# Reading the interface of a minibinder against HypA

The surface this binder covers on HypA, a bacterial hydrogenase maturation factor, consists of an exposed strand near the C-terminus and the helix beside it. The 67-residue minibinder lays its first strand along the target's strand, pairing backbone to backbone, while its second strand and first helix meet the target's helix. All structures and binding effects described here are inferred by computation rather than observed.

Target sequence: MHELSLAMDLVEQLTEVAARENASAVTGIHVVIGAMSGVERIPFEFAFPEAARNTPMEGAVLNIEEVPVVIRCSDCCLETEIHNLLMVCPWCNSVSVEVIQGKEFIIKSMEIR

Starting binder sequence: GPNRPRKIHVLQVDFPETGSPPLQLYFSDELELSPEGAAALAALSPRDRRVALREVERFLEELRRAQ

Predicted starting complex, target first:
Amino acid sequence: MHELSLAMDLVEQLTEVAARENASAVTGIHVVIGAMSGVERIPFEFAFPEAARNTPMEGAVLNIEEVPVVIRCSDCCLETEIHNLLMVCPWCNSVSVEVIQGKEFIIKSMEIR
Amino acid sequence: GPNRPRKIHVLQVDFPETGSPPLQLYFSDELELSPEGAAALAALSPRDRRVALREVERFLEELRRAQ
């Protein structure tokens, strides 16, 4: 449900872009999905073909780049990947951490014809 | 012709300091900003435009290095 609504919004957006570029089809897209984005890859992969049906994006190749959560510790100034989502620096155990990567749900590029 | 394959590069600009809605900018194969994107940049406040132009410059530099 959530992923289908996101996919439908994306298809609407990108078909408008394609139209402005005088393209007849969108043949591929590159999506970046962060581990903390709230978007799950598999549900999104299932939703996307349905959202694209009967649009200029029907049959488009969906390329997904998943990116991990990276935190920056304000106490030791190190940046590191975390996979357990405990907001604690694994090097100095500080809780003074900031997420600097992993919240993405963005389009990086699209291919048109 | 209208059916030639082309790649469009996309940059999303966030404005955390002002809370303005994110802006998506589209660049051609030749790294030219779309007319719609140019208008969107011109419509931004001076503060947000400064942020966006800095992000665009960084983005284009990265794309040029990748080519």

Each candidate carries replacements in the binder and is compared with the incumbent, the best design so far. Only a candidate that beats the incumbent passes its replacements on.

## 1. G1D and E32V

Binding with G1D and E32V is predicted to worsen. Both positions lie in binder loops, and neither keeps up a contact with the target before or after, so the contacts do not explain the decline. The starting design remains the incumbent.

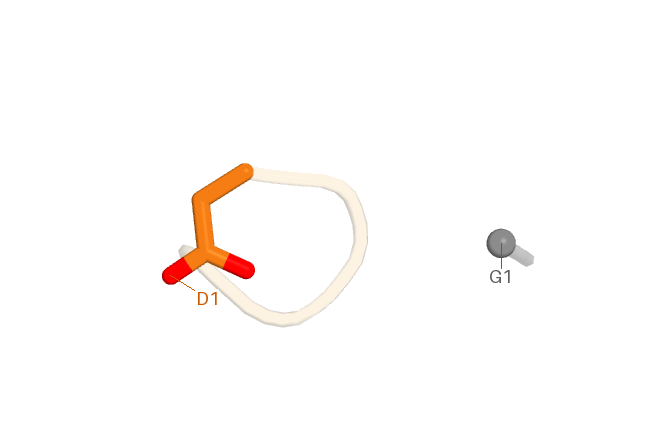
G1D, with the old binder laid onto the new pose and no target residue near enough to draw; close-ups show old side chains in gray, new ones in orange and target residues in blue. Dashes in these pictures mark polar contacts in a single prediction; some don't hold up in repeat predictions, and the text doesn't count them.

## 2. N3H

If N3H is made, binding to the target is likely to be comparable. In the binder's opening loop, asparagine only grazes target S24 and R113, and histidine does the same. So peripheral a contact probably offers little to gain or lose. The incumbent stays.

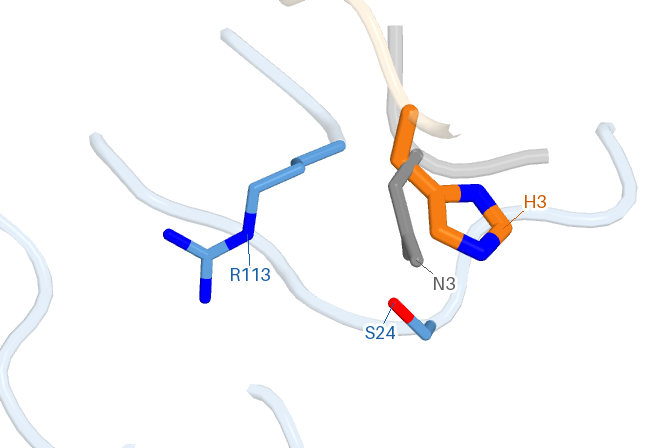
N3H beside target S24 and R113.

## 3. R6L and E36Y

If R6L and E36Y were made, binding would probably be compromised. Binder R6, on the first strand, hydrogen-bonds to the backbone of target E21 and rests against target I112. Leucine keeps only the backbone pairing with I112. On the binder's first helix, Y36 still touches target R20 but lacks the charge for E36's salt bridge. Binder I8 also loses touch with target E21. Either replacement could be responsible, and neither is kept.

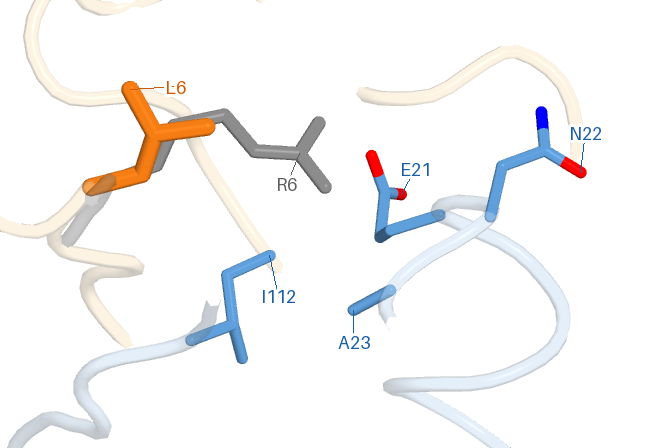
R6L with target E21, N22, A23 and I112.

## 4. N3D and R4H

Binding with N3D and R4H is expected to hold. D3 gives up asparagine's faint contact with target S24 and R113, while H4 brushes target I112 and R113 as arginine does. These loop positions appear to tolerate even a change of charge. The incumbent is unchanged.

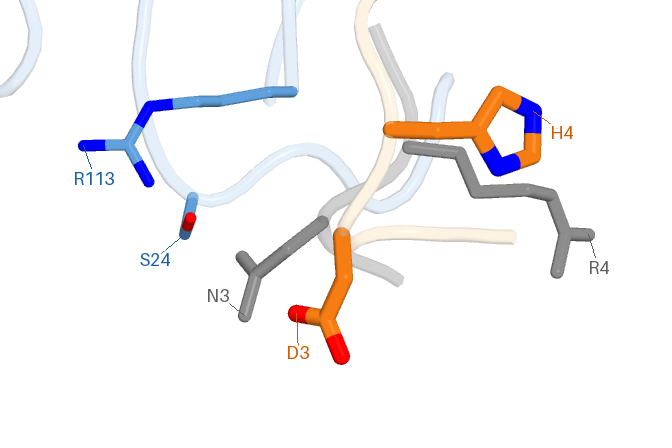
N3D and R4H near target S24 and R113.

## 5. R6M and I8N

If R6M and I8N are made, binding is likely to be much poorer. The candidate yields no reliable pose, so only the old contacts can guide us. Binder I8, on the first strand, fits against target E21, M110 and I112. Asparagine would put a polar amide in that largely greasy spot, and methionine cannot supply R6's side-chain hydrogen bond. Both replacements are discarded.

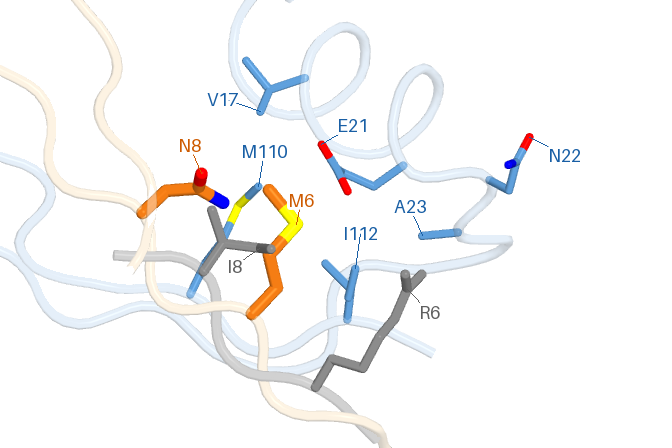
R6M and I8N with target V17, E21, M110 and I112.

## 6. P2W and P5V

If P2W and P5V were made, binding would probably be about the same. In the opening loop, W2 loses proline's glancing contact with target N22 and R113. Binder P5 only skims target I112, whereas valine settles against target E111. The new contact brings no net benefit in this pairing, and the incumbent stands.

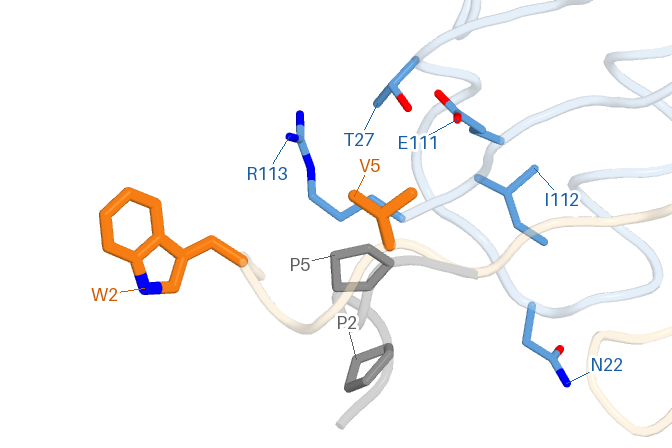
P2W and P5V near target N22, T27, E111 and R113.

## 7. P5Y and I8W

Binding with P5Y and I8W is predicted to worsen sharply. No trustworthy pose emerges. Tryptophan may be too bulky for the space I8 occupies against target E21, M110 and I112, although the tyrosine in the loop could also be responsible. Neither goes forward.

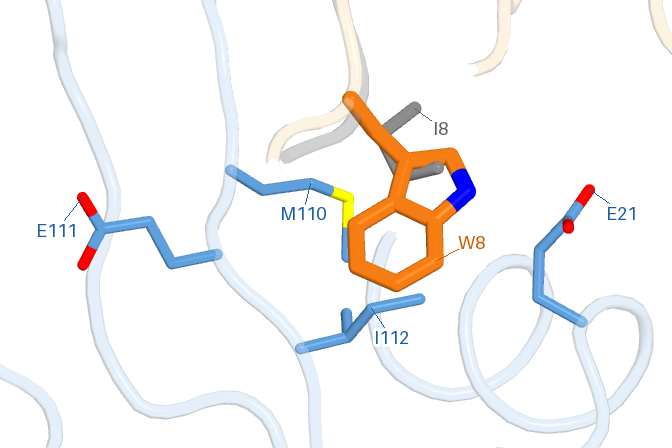
I8W, laid onto the earlier design's pose, with target E21, M110, E111 and I112.

## 8. P5G and V10I

If P5G and V10I are made, binding is likely to be similar. Glycine, like proline, hardly meets target I112. On the first strand, binder V10 lies against target I107 and K108 and pairs with the K108 backbone. Isoleucine keeps all this and extends to target S109 and M110, yet the wider contact does not lift the candidate above the incumbent.

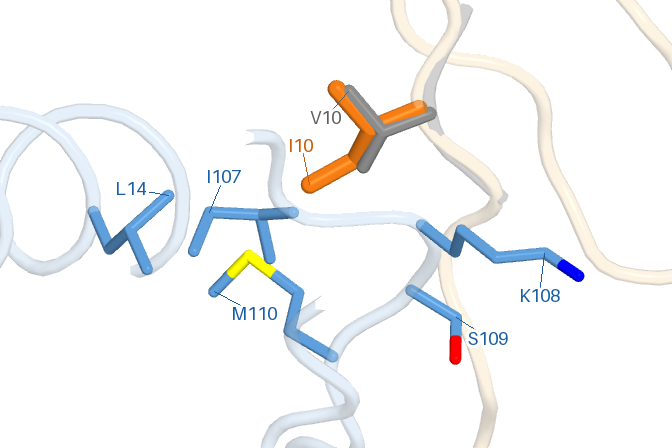
V10I with target L14, I107, K108, S109 and M110.

## 9. P5I and R47E

If P5I and R47E were made, binding would probably be improved. Where proline only skims target I112, isoleucine nestles against target T27, E111 and R113. These residues are polar, but their carbon portions can support a hydrophobic side chain. Position 47, on the binder's second helix, makes no lasting target contact in either form. I5 is thus the likelier contributor, though a charge effect from E47 cannot be excluded. This candidate becomes the incumbent.

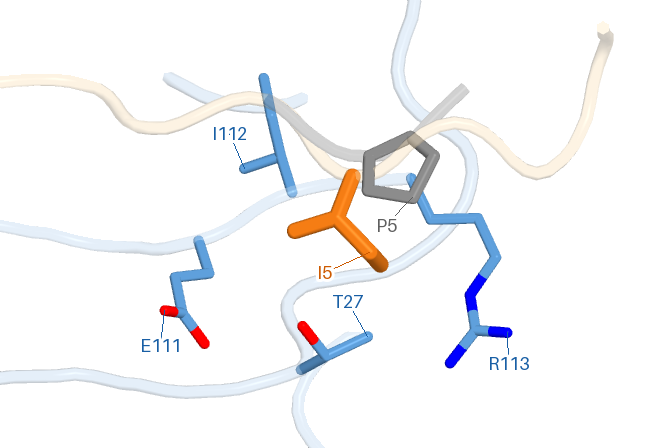
P5I with target T27, E111, I112 and R113.

## 10. I5P and E47A

Binding with I5P and E47A is expected to worsen. Restoring proline trades the fit against target T27, E111 and R113 for light touches on I112 and R113. Position 47 stays clear of the target. This supports a role for I5, although position 47 again changes alongside it. The incumbent keeps I5 and E47.

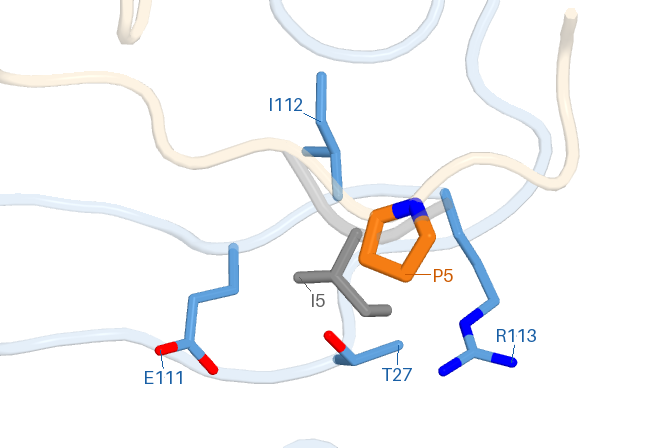
I5P with target T27, E111, I112 and R113.

## 11. N3Y and R6H

If N3Y and R6H are made, binding is likely to be far poorer. Binder N3 now rests on target R113, as does its tyrosine replacement. H6 keeps the backbone pairing and side-chain contact with target I112 but loses the hydrogen bond to the E21 backbone, perhaps for lack of reach. Binder I5 also parts from target R113, and binder E36 loses its salt bridge to target R20. The candidate is rejected.

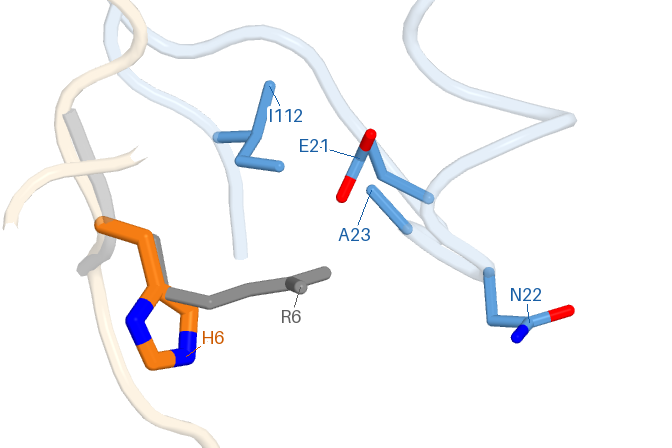
R6H with target E21, N22, A23 and I112.

## 12. I5N and K7M

If I5N and K7M were made, binding would probably be severely compromised. N5 touches and hydrogen-bonds to target E111 but abandons T27 and R113. On the first strand, binder K7 leans on target S109, and methionine adds target M110 and E111. The pose also shifts, so these new contacts may reflect a displaced binder rather than a closer fit. The incumbent stays.

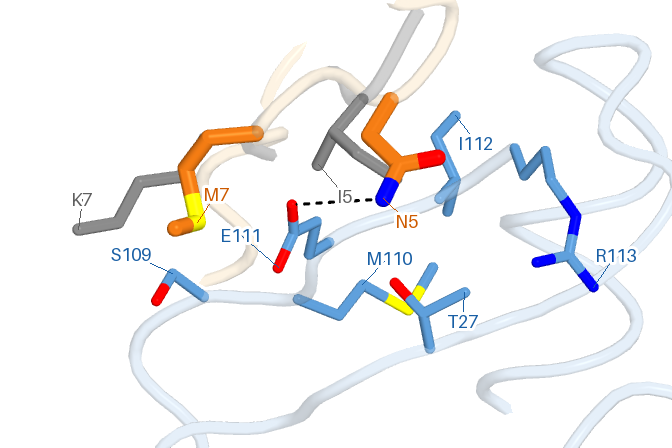
I5N and K7M with target T27, S109, M110, E111 and R113.

## 13. I5L and R6K

Binding with I5L and R6K is predicted to worsen. Leucine keeps target T27 and R113 but misses E111. Lysine retains the backbone pairing with target I112 while losing both the side-chain contact there and the hydrogen bond to target E21. Preserving hydrophobicity and charge is apparently not enough, so shape probably matters at one or both positions. Neither replacement is adopted.

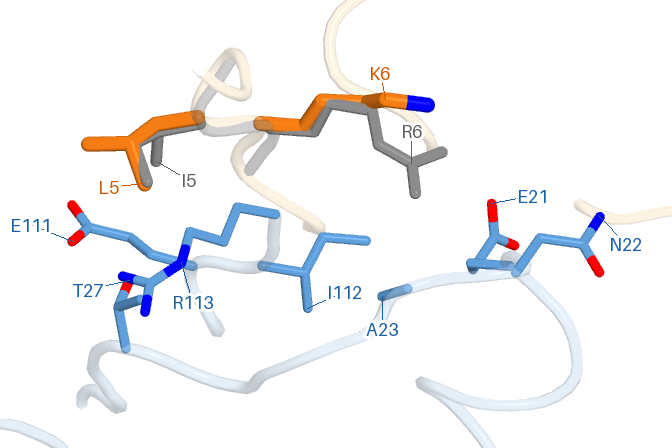
I5L and R6K with target E21, T27, E111, I112 and R113.

## 14. V10F

If V10F is made, binding to the target is likely to be better. Phenylalanine keeps valine's contacts with target I107 and K108, adds S109 and M110, and reaches L14 and V17 on the target's helix. Isoleucine in candidate 8 does not reach the helix, which suggests that the benefit comes from spanning the hydrophobic groove between strand and helix. Binder R6 also gains a salt bridge to target E21, and binder Y26 comes to rest against that same residue. As the sole replacement, V10F earns the credit and joins the incumbent.

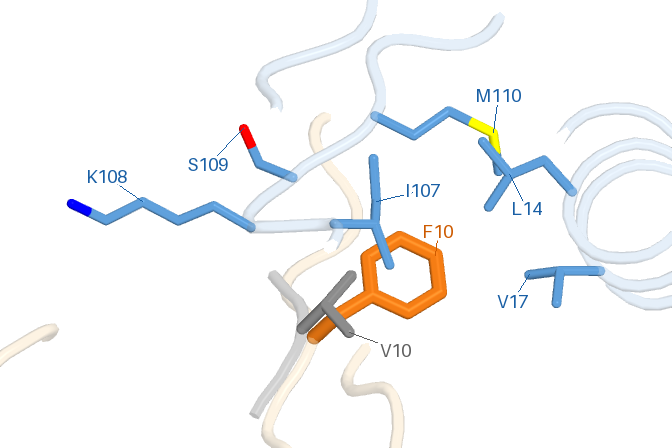
V10F with target L14, V17, I107, K108, S109 and M110.

## 15. K7R

If K7R were made, binding would probably be essentially unaffected. Arginine keeps lysine's contact with target S109 and adds a salt bridge to target E111. Charge pairs exposed to water often yield little net gain, which may be the case here. The incumbent retains K7.

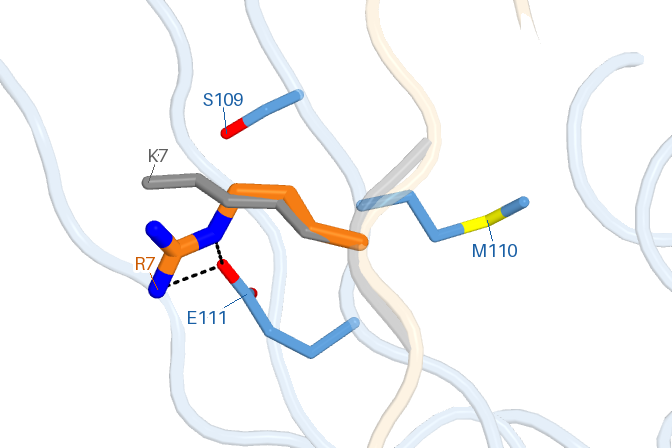
K7R with target S109, M110 and E111.

## 16. R6E and F10Y

Binding with R6E and F10Y is expected to worsen greatly. The candidate has no dependable pose. Glutamate would bring a negative charge to where R6 pairs with target E21, and tyrosine would add a hydroxyl to the hydrophobic groove by target L14 and V17. Either could be damaging, and both are dropped.

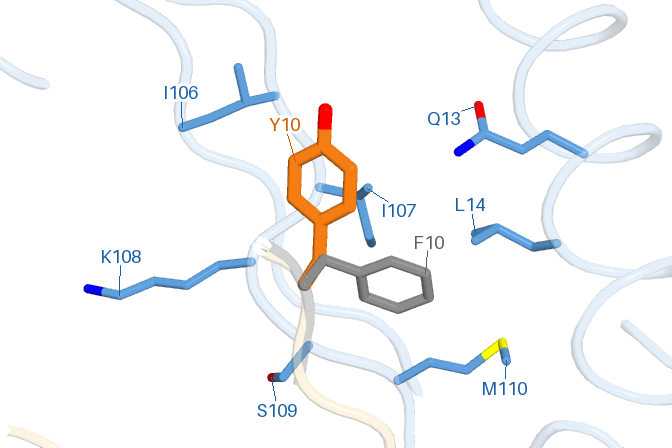
F10Y, laid onto the earlier design's pose, with target Q13, L14, I107 and M110.

## 17. I8L and Q12L

If I8L and Q12L are made, binding is likely to be better. L8 keeps its hold on target E21 and I112 and the backbone pairing with M110, but no longer nestles against M110. Further along the first strand, L12 only brushes target I106, as Q12 does in the incumbent. Elsewhere, binder Y26 gains a hydrogen bond to target E21, and binder I5 renews its contact with target T27. A subtle resettling of the interface may explain the gain, which cannot be assigned to either leucine alone. Both are kept.

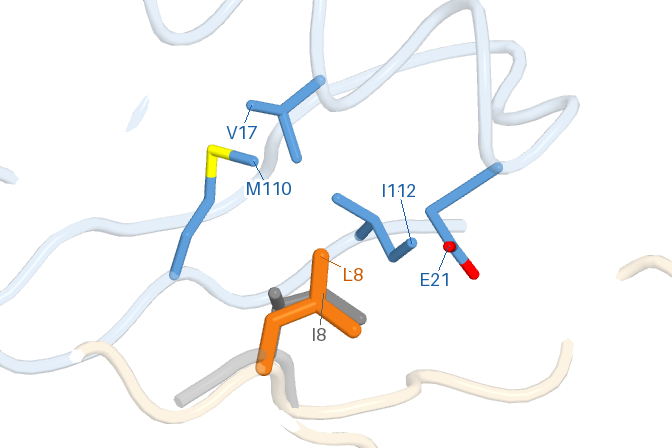
I8L with target V17, E21, M110 and I112.

## What this target wants from a binder

The best design combines P5I, I8L, V10F, Q12L and R47E. It is predicted to bind far better than the starting design, and its interface is modelled with confidence.

Final binder sequence: GPNRIRKLHFLLVDFPETGSPPLQLYFSDELELSPEGAAALAALSPEDRRVALREVERFLEELRRAQ

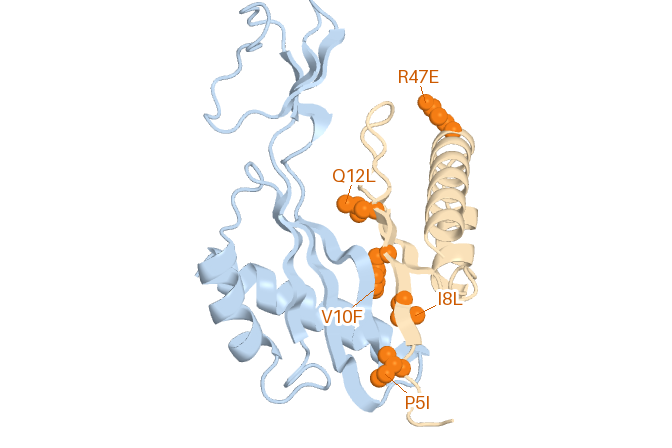
The final complex, with the target in pale blue, the binder in pale orange and side chains that differ from the start as orange spheres.

The predictions favor a binder strand that pairs with the backbone of target K108, M110 and I112 while its side chains reach toward the neighboring helix. The clearest preference is for phenylalanine at binder position 10, spanning the groove to target L14 and V17. Position 8 appears to suit a medium-sized aliphatic residue such as leucine, and position 5 an isoleucine against target T27, E111 and R113.

Around this hydrophobic core, the favored design places binder R6 and Y26 against target E21, and binder E36 against target R20. Every candidate that replaces R6 fares worse, although each carries a second replacement. Position 7 accepts lysine or arginine, and positions 2 to 4 seem fairly tolerant.

With the same caution about paired replacements, the predictions argue against polar or very bulky residues at position 8, asparagine or tyrosine at 5, tyrosine at 10, and loss of the charge at 36. They also discourage adding contacts for their own sake, since an extra salt bridge or hydrogen bond can appear without any gain in predicted binding.